Client: The target is an N-acetyltransferase from Flavobacterium, possibly just one domain of it: MFQFMFDNKERFKLFFPQTLELNSTLEKTVAYIAIKNKEIEEKSNFTFAIRNKIHNEIVGLIIIKKIDWVSCQGELAYCIGLEEQGRGLTSFAVKKMTQFAFEKLKLKTLHIIAHKTNLGSVKVAENNEFIWQKTLLREFTPTNQAPLDMELYELRK

The starting design is an 88-residue minibinder: GLSMSFSLPGYKSARFEAYRDENGNPQIRLVVIDKNGKTETKVFSKEEAEEYYSFLKEQRGKYGSPALDRIFSAFSEVRERYLELRNQ

In silico complex, binder last:
Amino acid sequence: MFQFMFDNKERFKLFFPQTLELNSTLEKTVAYIAIKNKEIEEKSNFTFAIRNKIHNEIVGLIIIKKIDWVSCQGELAYCIGLEEQGRGLTSFAVKKMTQFAFEKLKLKTLHIIAHKTNLGSVKVAENNEFIWQKTLLREFTPTNQAPLDMELYELRK
Amino acid sequence: GLSMSFSLPGYKSARFEAYRDENGNPQIRLVVIDKNGKTETKVFSKEEAEEYYSFLKEQRGKYGSPALDRIFSAFSEVRERYLELRNQ
Repeated sequence: MFQFMFDNKERFKLFFPQTLELNSTLEKTVAYIAIKNKEIEEKSNFTFAIRNKIHNEIVGLIIIKKIDWVSCQGELAYCIGLEEQGRGLTSFAVKKMTQFAFEKLKLKTLHIIAHKTNLGSVKVAENNEFIWQKTLLREFTPTNQAPLDMELYELRK
Repeated sequence: GLSMSFSLPGYKSARFEAYRDENGNPQIRLVVIDKNGKTETKVFSKEEAEEYYSFLKEQRGKYGSPALDRIFSAFSEVRERYLELRNQ
């Protein structure tokens, strides 16, 4: 986990700054794992590793967050290592996580929020039949940067 | 020295240790072993150990996690032993 985050820190700086910080050292990763497992137990957030089948190594993360149990909605986020980019692993992980969300968590709606220039994330959403809904104005402000408009994608059960 | 193990999901084992290195210098380290048997080790400087102690206290204040409590307790005991070794 720690090494995966370290090897990809420049690629993840813009949209995963908190995840990077909580995994900036091996000992912080130890606490991060404990926190994320507590969140799964409480059903507040669900963070899972994406692993390759050959070496059983962590190559990405997939997360269900901002769960509203009244409306049965959640936000899906994901990141993948550089060497796994473009190999369809993220699209497969999103498919499995969508099934988990609808079948086990009984959610009715999932959202993906991606910047329009993040073509990989947009393609993953489209490959999983998420449909663009609208532009969210000034939705995300990266550290020391102007706020960004983000694109909202939706999948209904 | 002192070795304090704790459970870490997705890993075979995890522990903090207070020990003297081959030159007799007191050290504190974290050792984790993954399911494939691969070992990762962090040796703390004195400053890093104090920063991590404060970090764990802060995270415990934010999260009511029994796993965090066990990690904090393990690190706290090993940190106390490390400080004793430095005073010898």

Where do they meet?

Consultant: Mainly along a target helix running from L26 to E39. The binder's F6, L30 and I71 surround target V30, its L8 and Y11 cover I33, and its K42 forms a salt bridge with E27. Binder N36 also reaches a target loop at H55. All structures and binding effects here come from a computer model's assessment of the interface, and none is measured.

Client: What do the binder mutations E40A, F44Y and F55Y do?

Consultant: Together they are predicted to be deleterious, so the start remains the running best. A40 still meets target L26, and Y44 still meets E27. In the binder's first helix, Y55 keeps target K28 but loses A31. That loss might matter, but the three effects cannot be separated.

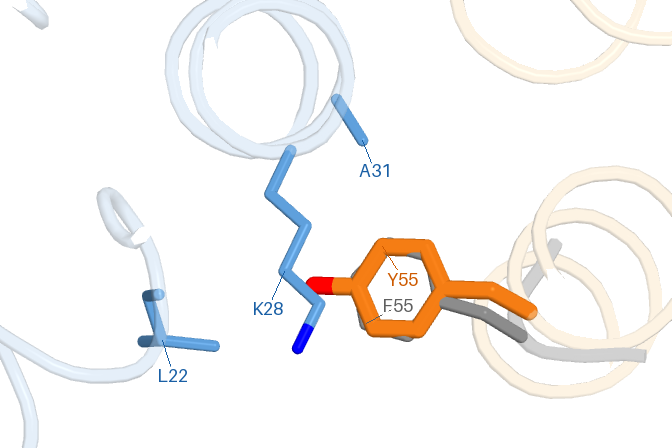
F55Y near target L22, K28 and A31, with the old side chain gray, the new one orange and target residues blue. These views use one predicted model apiece and draw its polar contacts as dashes; the discussion ignores those that don't recur across predictions.

Client: And F6L, G64K and S65K?

Consultant: This candidate is predicted to be neutral and is not kept. The smaller L6 only grazes target V30, and loop position 64 loses its backbone hydrogen bond to target K38. K65 gains a salt bridge with target E42, so gains and losses may cancel.

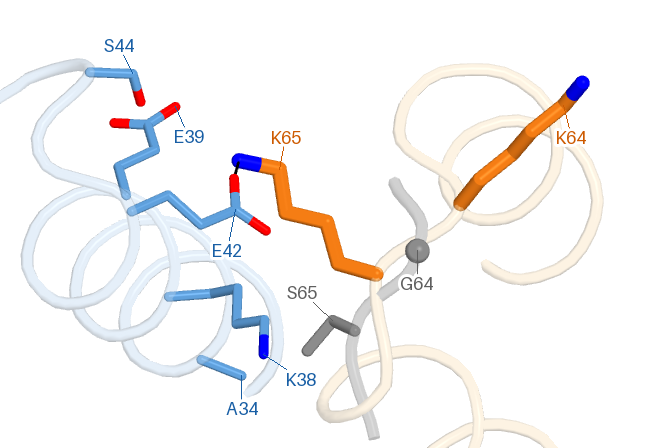
S65K and G64K with target A34, K38, E39, E42 and S44.

Client: What about S5E alone?

Consultant: The calculation is indifferent to it. Neither serine nor glutamate at this first-strand position makes lasting contact with the target, so the added charge has no evident partner.

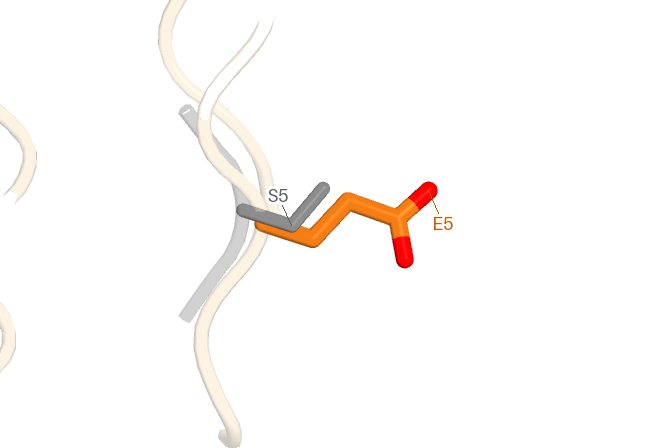
S5E, with no target residue close enough to be drawn.

Client: How does the combination of L8E, N36Q and E40L fare?

Consultant: It is predicted to be neutral, although the binder shifts position. Residue 8 leaves the hydrophobic target V30 and I33 for N37 and I40, and binder F6 and P9 lose their contacts. Q36 keeps the hydrogen bond to target H55 and adds N56 and E57, L40 stays against L26, and binder M4 finds target I50 and L89. One set of contacts seems to replace another, and the start stays in place.

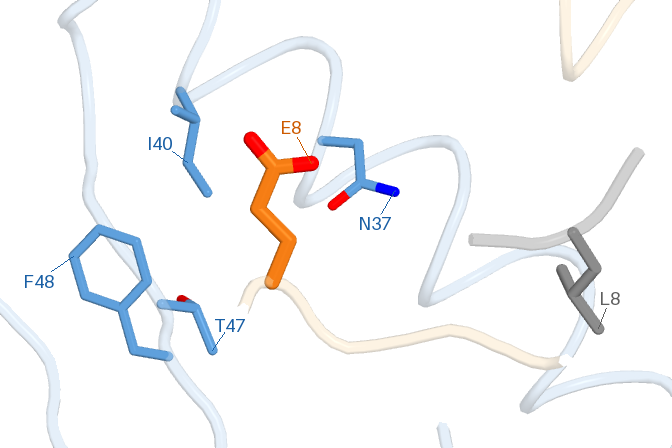
L8E with target N37, I40, T47 and F48, the old binder laid onto the new pose.

Client: What happens with Y11L, Y52T and A67L?

Consultant: The predicted effect is neutral, so none is retained. L11 no longer reaches target I33, and T52 touches E27 without the tyrosine's hydrogen bond to its backbone. In the second helix, L67 extends to target A34 and N37, where alanine only brushed A34, which may compensate.

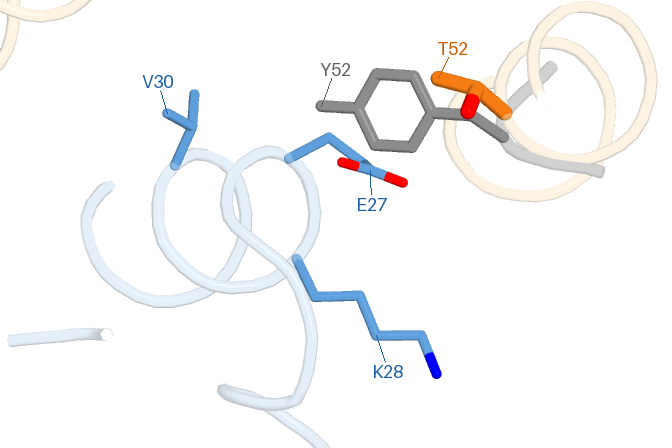
Y52T beside target E27, K28 and V30.

Client: And L30I?

Consultant: The calculation neither favors nor disfavors it. Isoleucine on the third strand covers target L26, E27 and V30 just as leucine does, though binder K42 loses touch with L26. Either hydrophobic shape appears to fit, and leucine stays.

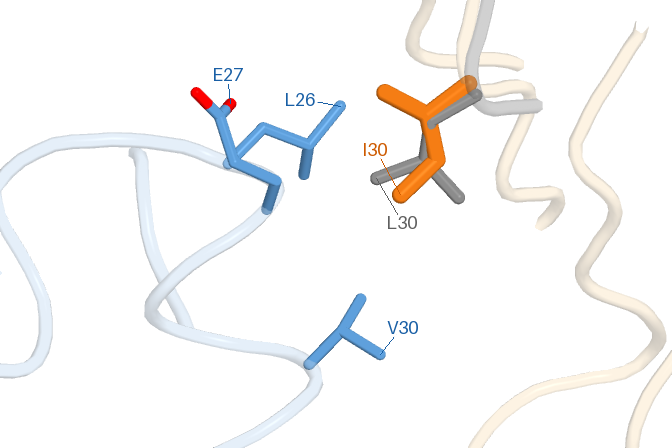
L30I against target L26, E27 and V30.

Client: What does P9R do?

Consultant: It is predicted to be beneficial, and this candidate becomes the running best. Proline in this loop touches target I33 and N37, whereas arginine keeps only N37. Elsewhere, binder K38 gains a salt bridge with target E57. Removing proline may let the loop settle differently, but the local contacts do not explain the gain.

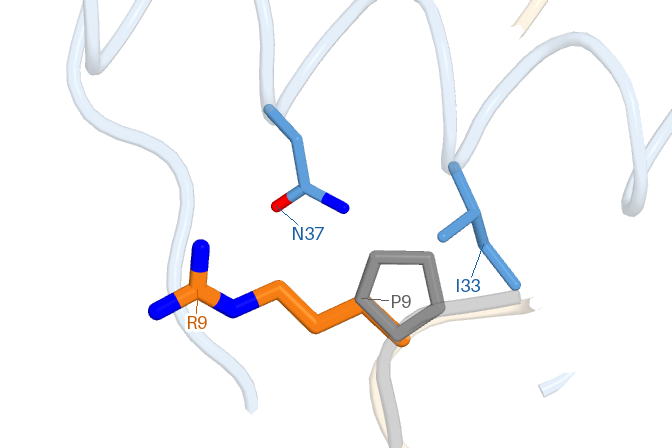
P9R near target I33 and N37.

Client: With R9 in place, what about F44L?

Consultant: Neutral is the prediction, and F44 stays. Leucine still lies against target E27, so an aromatic ring seems unnecessary here. The bridge from binder K38 to target E57 disappears, which suggests it is not essential.

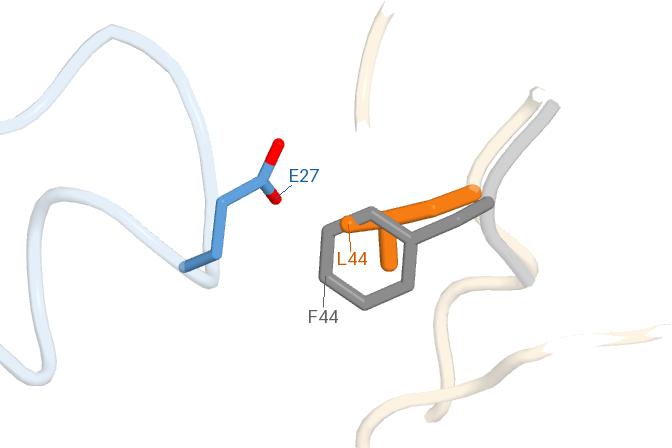
F44L beside target E27.

Client: How about T41S, V43I and Y52F?

Consultant: These are predicted to be neutral together and are not adopted. On the fourth strand, position 41 only skims target L26 and position 43 has no lasting contact, before or after. F52 rests against target E27 but lacks the hydroxyl that bonds to its backbone, so that bond looks dispensable.

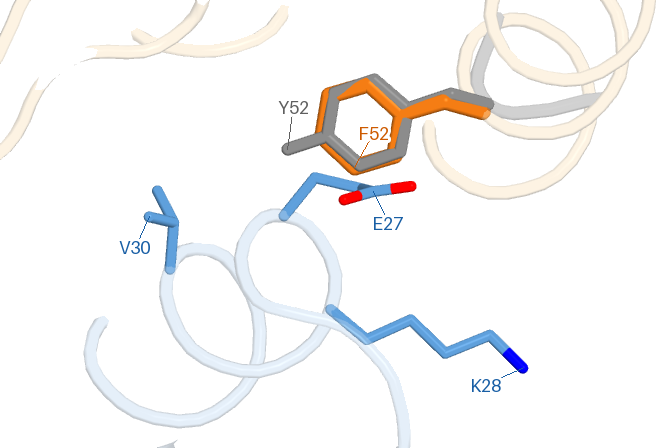
Y52F with target E27, K28 and V30.

Client: What comes of L30Q, L56A and Y63E?

Consultant: They are strongly disfavored by the calculation, which can no longer place the binder reliably. In the running best, L30 covers target L26, E27 and V30, Y63 lies against I35, and L56 grazes A31. Making the first two polar and shrinking the third plausibly weakens both the hydrophobic interface and the binder's own core, though no single mutation can be blamed.

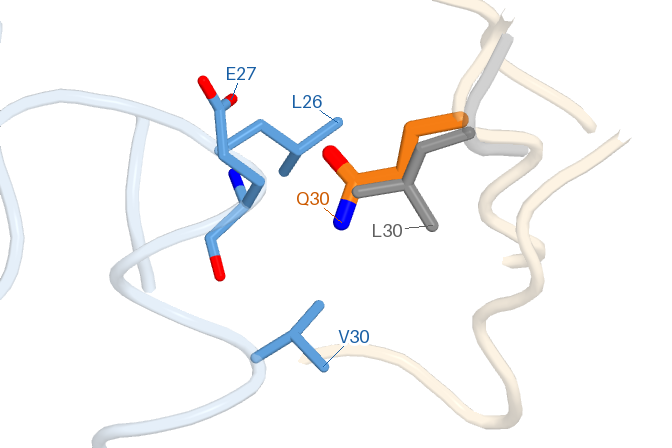
L30Q with target L26, E27 and V30, the variant laid onto the earlier design's pose.

Client: And S73N?

Consultant: No real change is predicted, so serine stays. This second-helix position has no lasting target contact with either residue. The bridge from binder K38 to target E57 again drops out without evident cost.

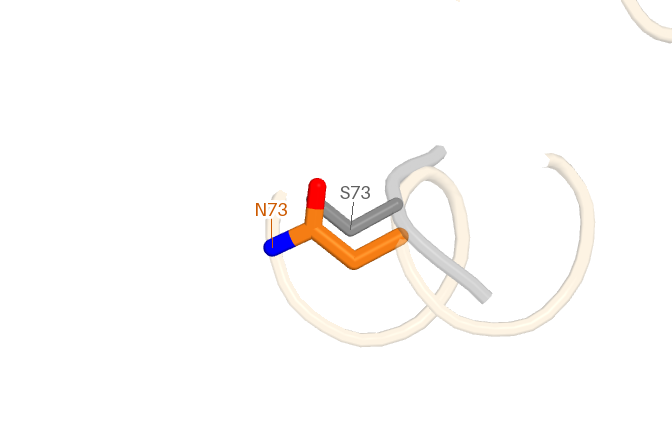
S73N, with no target residue near enough to be shown.

Client: What is the result for N36F, L56V and L68K?

Consultant: This candidate is predicted to be strongly deleterious and is set aside. F36 touches target N56, but its ring cannot make asparagine's hydrogen bond to the H55 backbone. V56 and K68 both lose target A31, and binder Y11 and G64 lose hydrogen bonds to target M1 and K38. A charge in place of the hydrophobic L68 is a plausible cause, but it is not isolated.

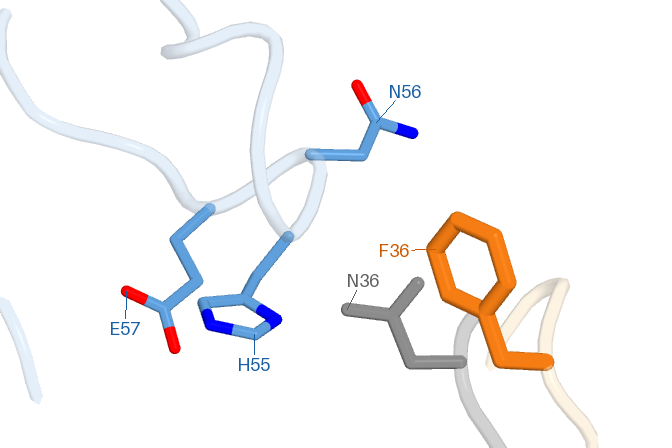
N36F near target H55, N56 and E57.

Client: What about T41W, Y52Q and I71M?

Consultant: The calculation disfavors them, leaving the running best unchanged. W41 still only skims target L26 despite its bulk, and Q52 touches E27 without the backbone hydrogen bond. M71 adds target A31 to V30, but binder F6, Q59 and G64 lose their links to target V30, I35 and K38. The set may disturb the fit along the helix.

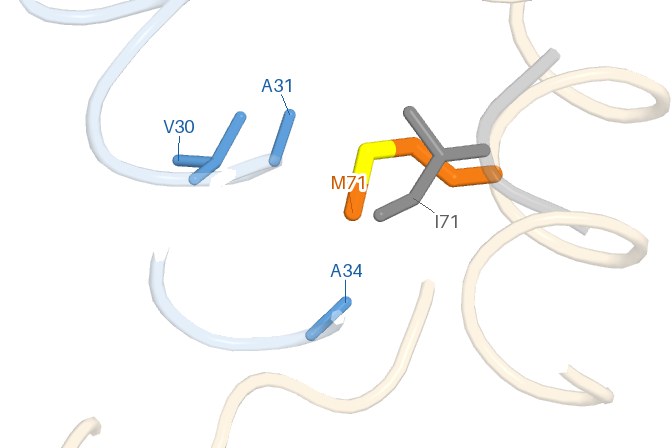
I71M with target V30, A31 and A34.

Client: And Y52F, F55Y and A67E?

Consultant: They are favored by the calculation, and all three join R9 in the running best. F52 keeps target E27 without the hydrogen bond, while Y55 keeps K28 and loses A31. E67 now lies against target A34 and accepts a hydrogen bond from N37, a good partner for a carboxylate. Since Y52F appears earlier in a neutral candidate and F55Y in a deleterious one, A67E is the likeliest contributor, though it is never tested alone.

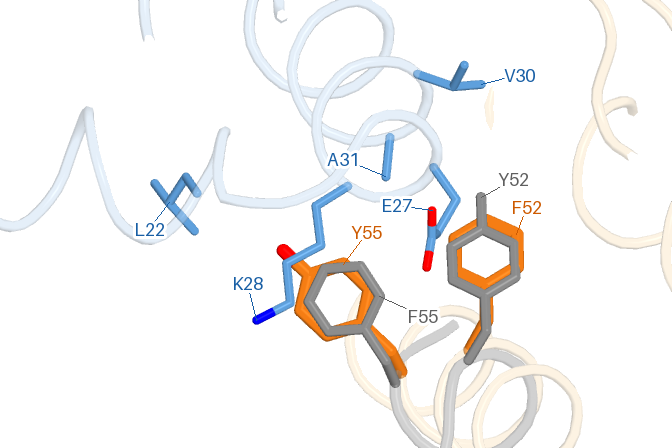
F55Y and Y52F with target L22, E27, K28, V30 and A31.

Client: On that background, what does Q59L do?

Consultant: It is predicted to be neutral, and glutamine stays. Both side chains reach from the first helix to target I35, so a more hydrophobic partner brings no evident advantage.

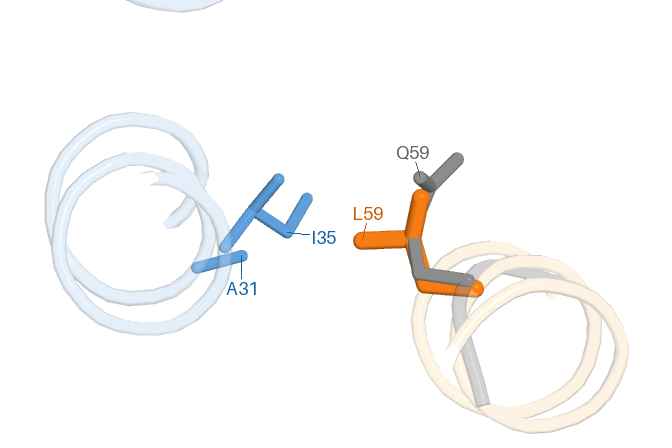
Q59L near target A31 and I35.

Client: And T41S by itself?

Consultant: The prediction is essentially unchanged. Serine, like threonine, only brushes target L26, so the missing methyl group seems to matter little. Threonine remains.

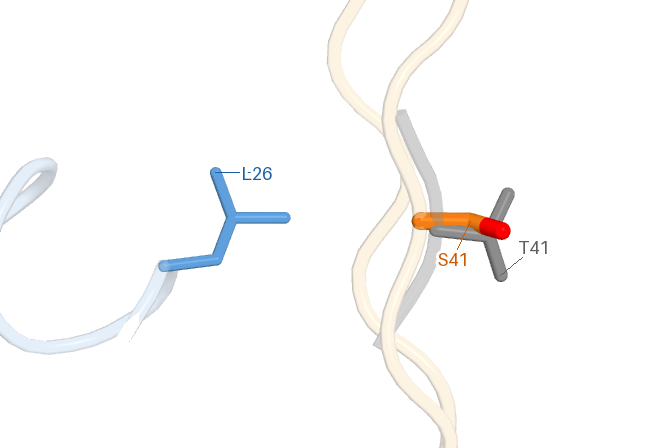
T41S near target L26.

Client: What about T39V, T41S and K46P?

Consultant: That combination is predicted to be neutral and is not carried forward. Position 39 on the fourth strand and position 46 in the first helix make no lasting target contact either way, and S41 remains marginal. Binder K42 loses contact with target L26 at no apparent cost.

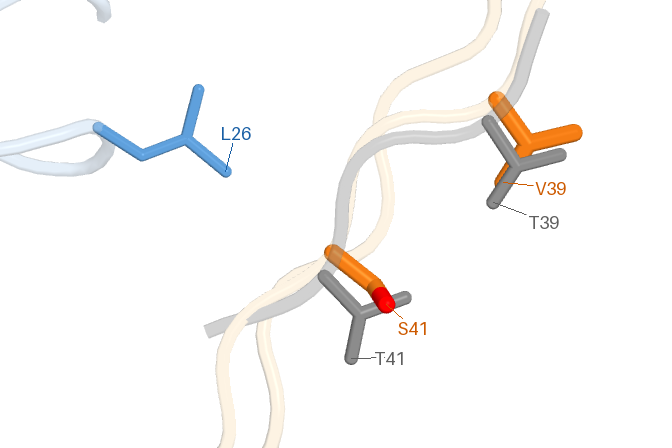
T41S and T39V with target L26.

Client: Which design is best overall?

Consultant: The one carrying P9R, Y52F, F55Y and A67E, which has a confidently modelled interface and is predicted to bind better than the start: GLSMSFSLRGYKSARFEAYRDENGNPQIRLVVIDKNGKTETKVFSKEEAEEFYSYLKEQRGKYGSPELDRIFSAFSEVRERYLELRNQ

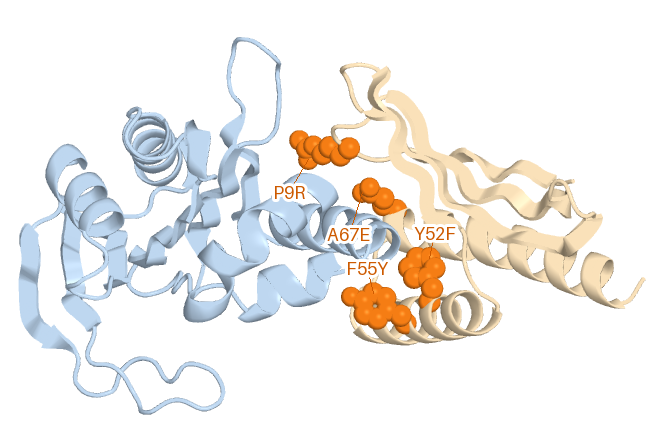
The final complex, with the target pale blue, the binder pale orange and side chains that differ from the start as orange spheres.

Client: What does this target want from a binder?

Consultant: The predictions favor hydrophobic cover for the target helix at L26, V30, A31, I33 and A34, supplied by binder F6, L8, Y11, L30, V32, L68 and I71, with Y63 against I35. Position 30 takes leucine or isoleucine. Around this patch, they favor arginine over proline at binder 9, and probably glutamate at 67, both beside target N37. The best design also keeps binder K42 paired with target E27, N36 bonded to the H55 backbone and G64 bonded to target K38. Binder positions 5, 41, 44, 59 and 73 tolerate the single mutations tried, without predicted gain.

The main things to avoid are polar or charged replacements at binder 30, 63 and 68, and smaller side chains at 56. These occur in the most strongly disfavored candidates, although always alongside other mutations.